Mutating a minibinder against Bartonella quinol monooxygenase YgiN

The target is YgiN from Bartonella: MIKVIAHFYIKPEFVEKTESLFKELVEKSRKEKGCISYELFEVQGDTGHMVFIETWKDKNALDAHSKTEHFVRIIDELTTMSYKEALVTVMTQKL

The starting design is an 89-residue minibinder: MSRRRLSPSELARRIRRAIELYARARRSGREENFREFRRAVEELRRRSGFPSAQFYLMMYVILDDPRLTEEEILEIVEELIALRRRRAQ

Modelled complex:
């Protein structure tokens, strides 16, 4: 099991515009082979600070995810609308 | 300092070096060696030409196989560049 936490920092003026992009990414990612869960949260009190919490079966599933059309396109678009670089932490289950 | 993008060859060579730094840090357990590794990876992220999310996932895949040669790392980098061009169309 691989857990991923990915932080995105969307410029306040683009929060509404990016809603459909985030929705599409979640919906399509949930359909990928080896996606166990894929959820999006907004950090309370921090406008535009969006956090993906993801669980993947294995490295191959996560690698394939990073190469999908929806990942590449949507991440590129989100990047152009962010005030700060995304931060991604990949974790292996220990217990 | 420099914000110029590394060529794919330069990136692959430096990623190979970062793998070596990580191996050294793991053997020693010294905090200084882990900090050196993290600084190297952050520099590569800034100069890779990839969005950060793409870079972090590529590096996770690469670091999981520390025996990858510089040539094999270059192939991974170049394939990812080509794939991203195709998907951006």
């Amino acid at each position: 099991m691989i857990k991923v936490i990915a932080h995105f920092y969307i410029k306040p003026e683009f929060v509404e515009k990016t809603e459909s992009l985030f929705k599409e990414l979640v919906e399509k990612s949930r359909k990928e082979k080896g996606c166990i869960s894929y959820e999006l949260f907004e950090v309370q009190g921090d406008t535009g600070h969006m956090v993906f919490i993801e669980t993947w079966k294995d490295k191959n599933a996560l690698d394939a995810h990073s190469k999908t059309e929806h990942f590449v396109r949507i991440i590129d678009e989100l990047t152009t609308m962010s005030y700060k670089e995304a931060l991604v932490t990949v974790m292996t289950q220990k217990l | 300092m420099s914000r110029r993008r590394l060529s794919p060859s330069e990136l692959a060579r430096r990623i190979r070096r970062a793998i070596e730094l990580y191996a050294r840090a793991r053997r020693s357990g010294r905090e200084e060696n882990f900090r050196e590794f993290r600084r190297a990876v952050e520099e590569l992220r800034r100069r890779s030409g990839f969005p950060s999310a793409q870079f972090y996932l590529m590096m996770y895949v690469i670091l999981d196989d520390p025996r990858l040669t510089e040539e094999e790392i270059l192939e991974i980098v170049e394939e990812l560049i080509a794939l991203r061009r195709r998907r951006a169309q």

The site spans the target's helical stretch from Lys59 to Thr79, a loop carrying Glu85 and Ala86, and strand residues Ile2, Val88, Val90 and Thr92. The binder meets it mainly through helices 3 and 4. All structures and binding outcomes here come from computation, so read them as predictions rather than measurements. Each variant is made from, and compared with, the baseline, meaning the best design so far.

Consider Tyr56Trp, in binder helix 3. Relative to the baseline, predicted affinity is lowered. Tyrosine rests against target Leu87 and Val88, whereas tryptophan keeps only Val88. The larger ring system may be awkward to fit against this strand, and tyrosine stays.

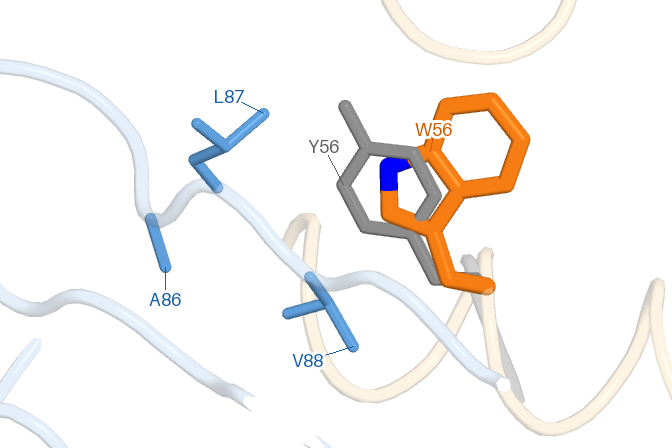
Tyr56Trp beside target Ala86, Leu87 and Val88, with the old side chain gray, the new one orange and target residues blue. Each close-up shows one of several predicted models, with close polar atoms joined by dashes; some don't hold up in repeat predictions, and the text doesn't count them.

With Leu57His in place, also in helix 3, predicted binding falls. Both side chains touch target Leu62, Ser66 and Phe71. Since the partners are the same, the likely cost is chemical: a polar imidazole suits this largely hydrophobic patch less well than a hydrocarbon.

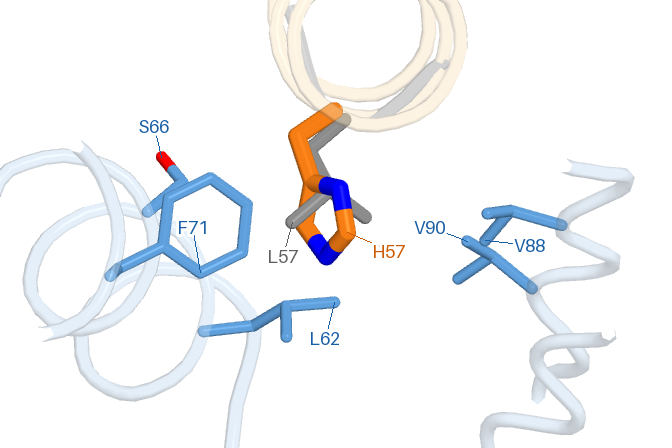
Leu57His among target Leu62, Ser66 and Phe71.

With Leu57Ile, the binder's modelled hold on the target tightens. Isoleucine keeps target Leu62, Ser66 and Phe71, but contacts shift around it. Binder Pro51 reaches target Ile75, and binder Ser52 adds packing and a backbone hydrogen bond with target Glu85, while binder Tyr56 and Tyr60 lose target Leu87 and Leu62, respectively. Branching closer to the backbone may seat the helix better while keeping the patch nonpolar. This becomes the baseline.

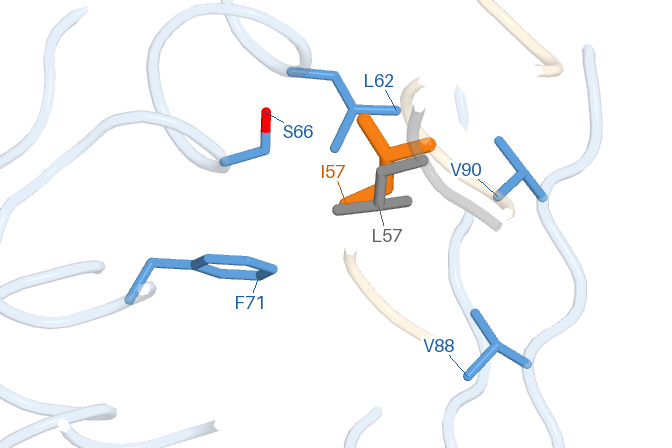
Leu57Ile among target Leu62, Ser66 and Phe71.

Consider Gln54Met, in helix 3. Predicted affinity is neither raised nor lowered. Glutamine hydrogen-bonds to the backbone of target Ser66 and touches Phe71, while methionine gives up the bond and lies across target Phe71, Val72 and Ile75. The added hydrophobic contact plausibly offsets the lost bond. Glutamine stays.

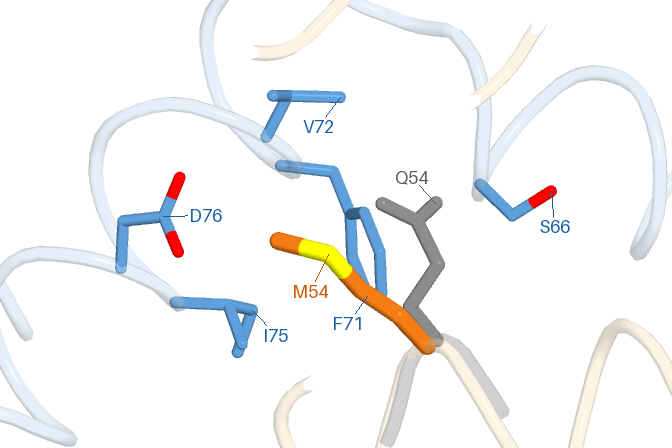
Gln54Met near target Ser66, Phe71, Val72 and Ile75.

With Leu83Phe in place in helix 4, computed binding falls. Either residue leans on target Lys67. Elsewhere, binder Arg87 loses its hydrogen bond to that lysine's backbone, and binder Gln54 gains one to target Ser66. The ring may be too bulky here, though the contacts do not clearly explain the drop.

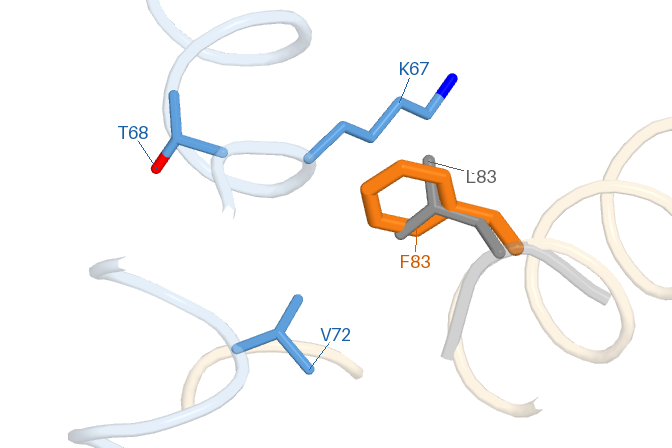
Leu83Phe near target Lys67, Thr68 and Val72.

With Arg87Gln, near the end of helix 4, the predicted hold is essentially unchanged. Glutamine still touches target Glu69 and Val72, but lacks arginine's contact with Thr68 and its hydrogen bond to the Lys67 backbone. Those interactions therefore seem dispensable, although the mutation is not carried forward.

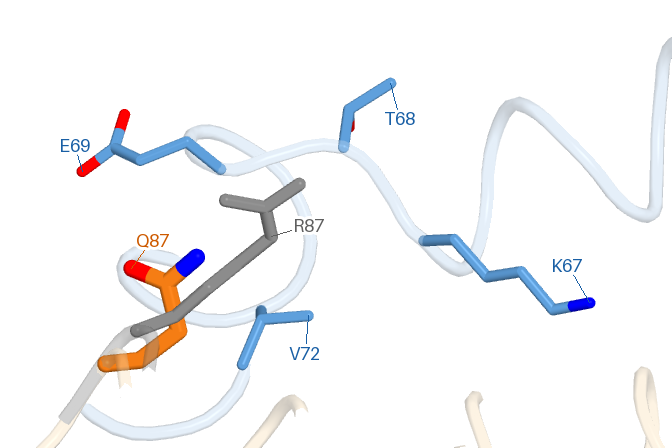
Arg87Gln beside target Lys67, Thr68, Glu69 and Val72.

Consider Gln54Asn. Expected affinity drops below the baseline's. The shorter amide loses the bond to the target's Ser66 backbone and only grazes Phe71 and Ile75. A new salt bridge from binder Glu79 to target Lys67 does not rescue it. Taken with the methionine result, this suggests that position 54 needs enough reach either to hydrogen-bond or to pack.

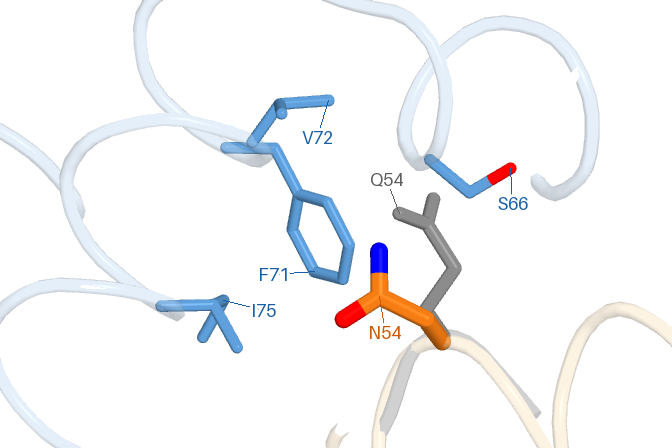
Gln54Asn near target Ser66, Phe71 and Ile75.

With Tyr60Leu/Val61Lys/Asp64Phe in place along helix 3, predicted binding falls sharply. Tyrosine touches target Ile2 and Val90 and hydrogen-bonds to Thr92, while leucine retains only Val90. Lysine replaces valine's packing against target Lys59 and Asp63 with a salt bridge to Asp63, but brings its positive charge close to target Lys67. Phenylalanine still touches target Lys59 but cannot form aspartate's salt bridge. Farther off, binder Ser52 loses its hydrogen bonding to target Glu85. Any of these changes could contribute, and their effects cannot be separated.

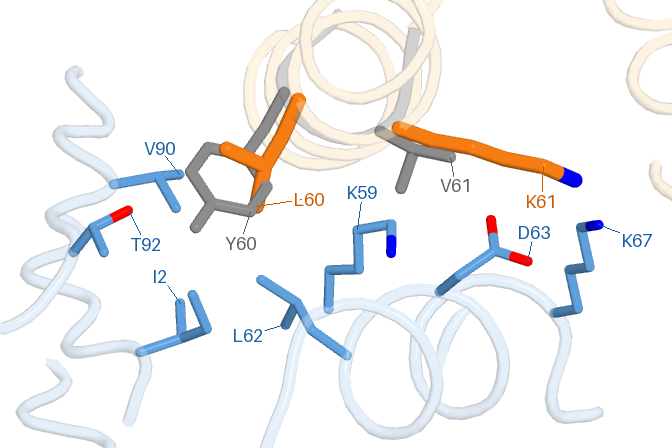
Tyr60Leu and Val61Lys with target Ile2, Lys59, Asp63, Lys67, Val90 and Thr92.

With Arg45Asn/Pro51Ile/Arg87His, the modelled hold loosens greatly. In the baseline, binder Arg45 in helix 2 forms a salt bridge with target Glu85, the binder's loop residue Pro51 touches target Ile75, and binder Arg87 lies along target Lys67 to Glu69 and Val72. The variant cannot be placed reliably on the target, so its contacts are unknown. Losing proline's rigidity just before helix 3 could matter, but that is a guess.

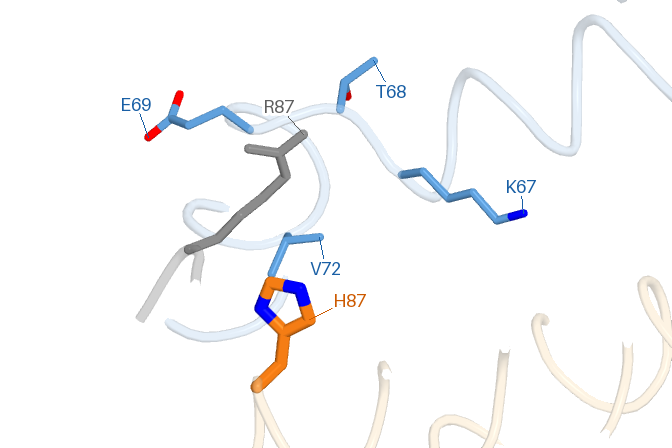
Arg87His, with the variant laid onto the baseline's pose, near target Lys67, Thr68, Glu69 and Val72.

Consider Ala53Ile, early in helix 3. Predicted affinity is about that of the baseline. Alanine touches target Phe71, and isoleucine adds Ile75 and Val88. The hydrophobic surroundings apparently accept the larger side chain without rewarding it, so alanine stays.

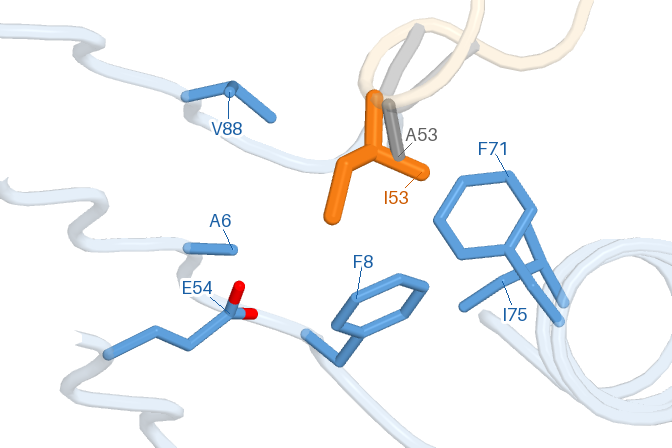
Ala53Ile among target Phe8, Phe71, Ile75 and Val88.

With Ser52Ala/Tyr56Ala/Arg87Val in place, predicted binding rises. Binder Ala52 remains against target Glu85 and Ala86 without serine's hydrogen bonding, and binder Ala56 still reaches target Val88. Valine drops arginine's contacts with target Lys67 and Thr68, keeps Glu69 and Val72, and adds Arg73. Binder Leu80 also meets target Lys67. Smaller side chains may let the helices settle more comfortably, but no single mutation can take the credit. All three enter the baseline.

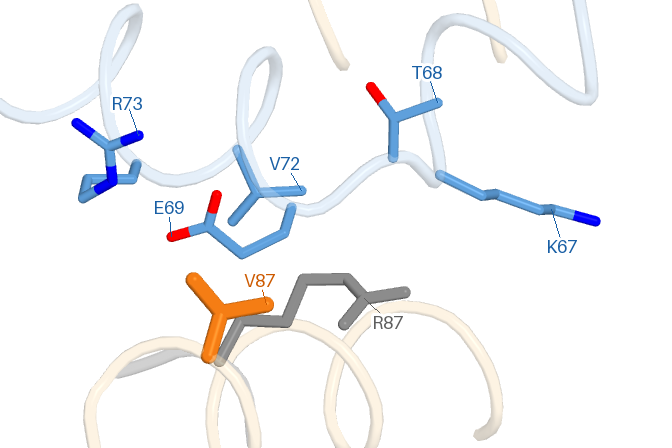
Arg87Val beside target Glu69, Val72 and Arg73.

With Arg45Asn alone, the computed hold is about the same. The salt bridge to target Glu85 gives way to a glancing contact, so it seems to contribute little, as is common for charge pairs exposed to water. This hints that Arg45Asn alone does not account for the earlier large loss, though the baseline differs. Arginine stays.

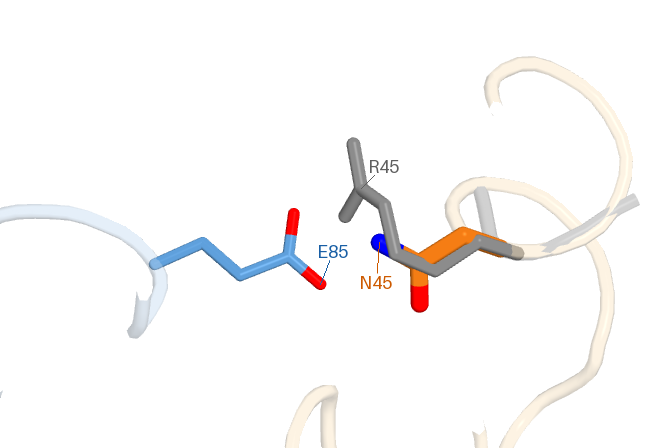
Arg45Asn opposite target Glu85.

Consider Arg45Leu/Val61Ile/Ile76Glu. Predicted affinity moves neither up nor down. Leucine touches target Glu85 in place of the salt bridge, and isoleucine keeps valine's partners, target Lys59 and Asp63. Binder position 76 in helix 4, previously without a consistent partner, now pairs with target Lys67 but sits near the negative Asp63. Attraction and repulsion may cancel, and the baseline stands.

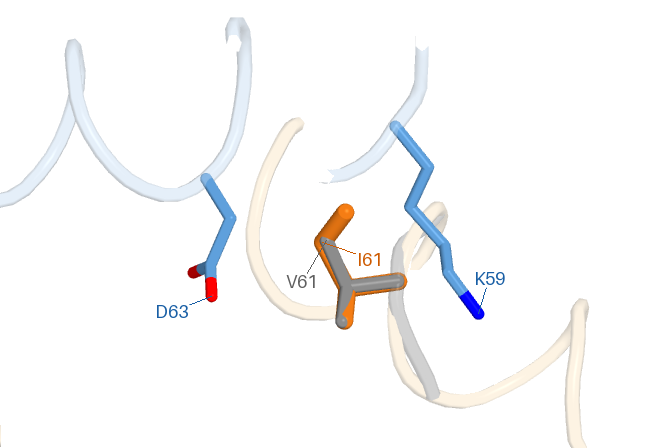
Val61Ile beside target Lys59 and Asp63.

With Val87Tyr in place, modelled binding stays level. Tyrosine keeps target Glu69 and Val72 and exchanges Arg73 for Thr68. Binder Glu79 and Ala88 pick up target Lys67 and Asp76, respectively, while binder Gln54 loses its bond to the Ser66 backbone. Position 87 appears to tolerate quite different sizes, and valine stays.

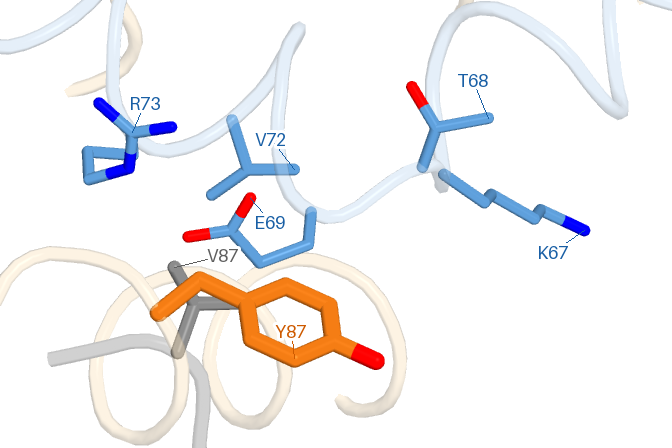
Val87Tyr beside target Thr68, Glu69, Val72 and Arg73.

With Arg16Lys/Gln54Met/Val87Ala, the expected hold is unchanged. Binder position 16, in helix 1, has no lasting contact with the target either way. Methionine again trades the bond to target Ser66 for added packing against Val72 and Ile75, and alanine keeps target Val72 and Arg73 but loses Glu69. This fits the tolerance already seen at positions 54 and 87, and none of the mutations is kept.

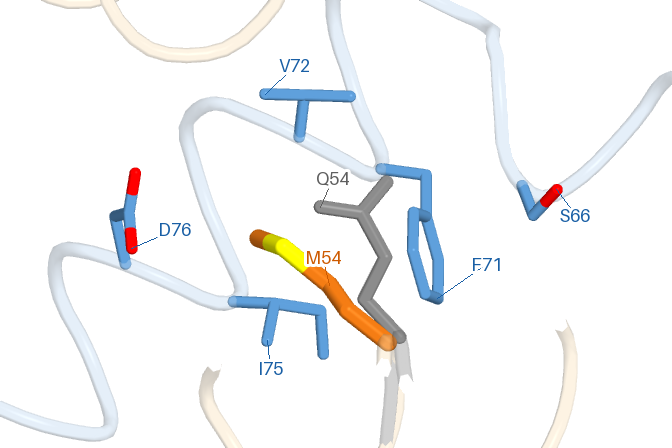
Gln54Met near target Ser66, Phe71, Val72 and Ile75.

Consider Ala53Val. Relative to the baseline, predicted affinity is neither raised nor lowered. Alanine now touches target Phe71 and Ile75, whereas valine touches Phe8, Phe71 and Val88. This looks like an even exchange of nonpolar contacts, and alanine remains.

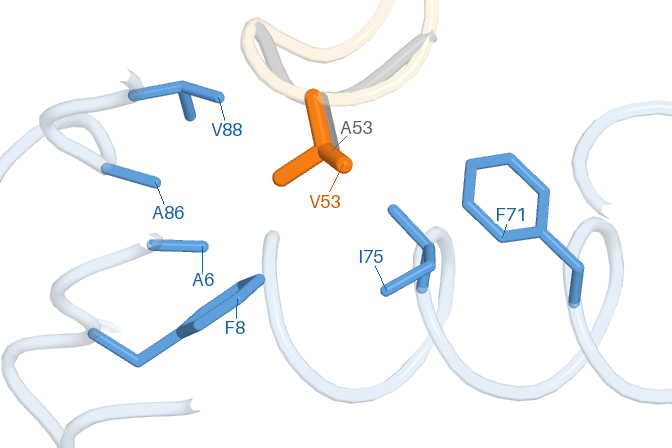
Ala53Val among target Phe8, Phe71, Ile75 and Val88.

With Ala53Leu in place, computed binding stays level. Leucine retains target Phe71 and Ile75 and extends to Ala6, Phe8 and Val88. There is evidently hydrophobic space here, and the contacts do not explain why filling it brings no gain. The mutation is not kept.

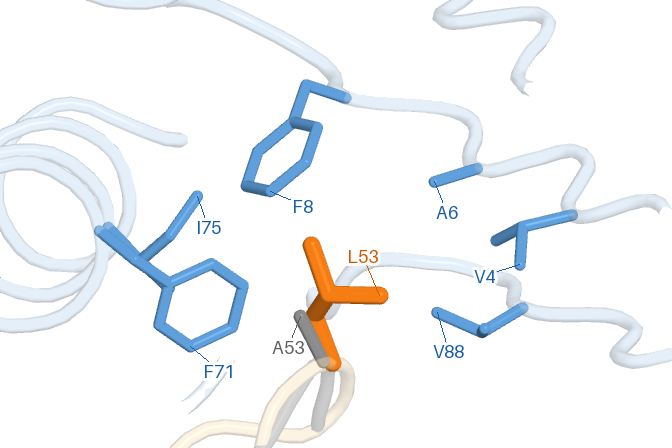
Ala53Leu among target Ala6, Phe8, Phe71, Ile75 and Val88.

The best design overall carries Ser52Ala/Tyr56Ala/Leu57Ile/Arg87Val. It has a confidently modelled interface and is predicted to bind far better than the start: MSRRRLSPSELARRIRRAIELYARARRSGREENFREFRRAVEELRRRSGFPAAQFAIMMYVILDDPRLTEEEILEIVEELIALRRRVAQ

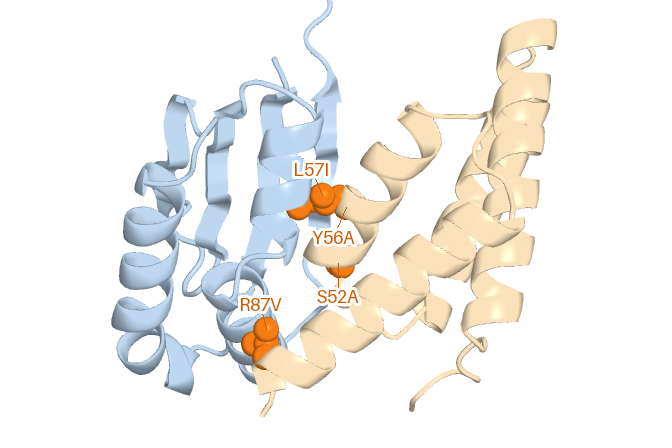
The whole final complex, with the target pale blue, the binder pale orange and the side chains that differ from the start as orange spheres.

For this target, the predictions favor a binder whose helix 3 presents compact nonpolar side chains to target Leu62, Phe71, Ile75 and Val88. The clearest preference is at binder position 57, where isoleucine beats leucine and leucine beats histidine. Alanine suffices at 53, and alanines at 52 and 56 are favored as a set with valine at 87. Position 54 wants the reach of glutamine or methionine.

Around that core, the predictions favor keeping binder Tyr60, Val61 and Asp64 together, with the tyrosine on the target's strands and the aspartate paired with target Lys59. In helix 4, binder Leu80, Leu83 and Val87 cover target Lys67 and Val72, and binder Arg84, never varied, pairs with target Asp76. Binder positions 45 and 87 each tolerate the single substitutions tried. The changes to avoid are tryptophan at 56, histidine at 57, asparagine at 54, phenylalanine at 83, and the combinations Tyr60Leu/Val61Lys/Asp64Phe and Arg45Asn/Pro51Ile/Arg87His.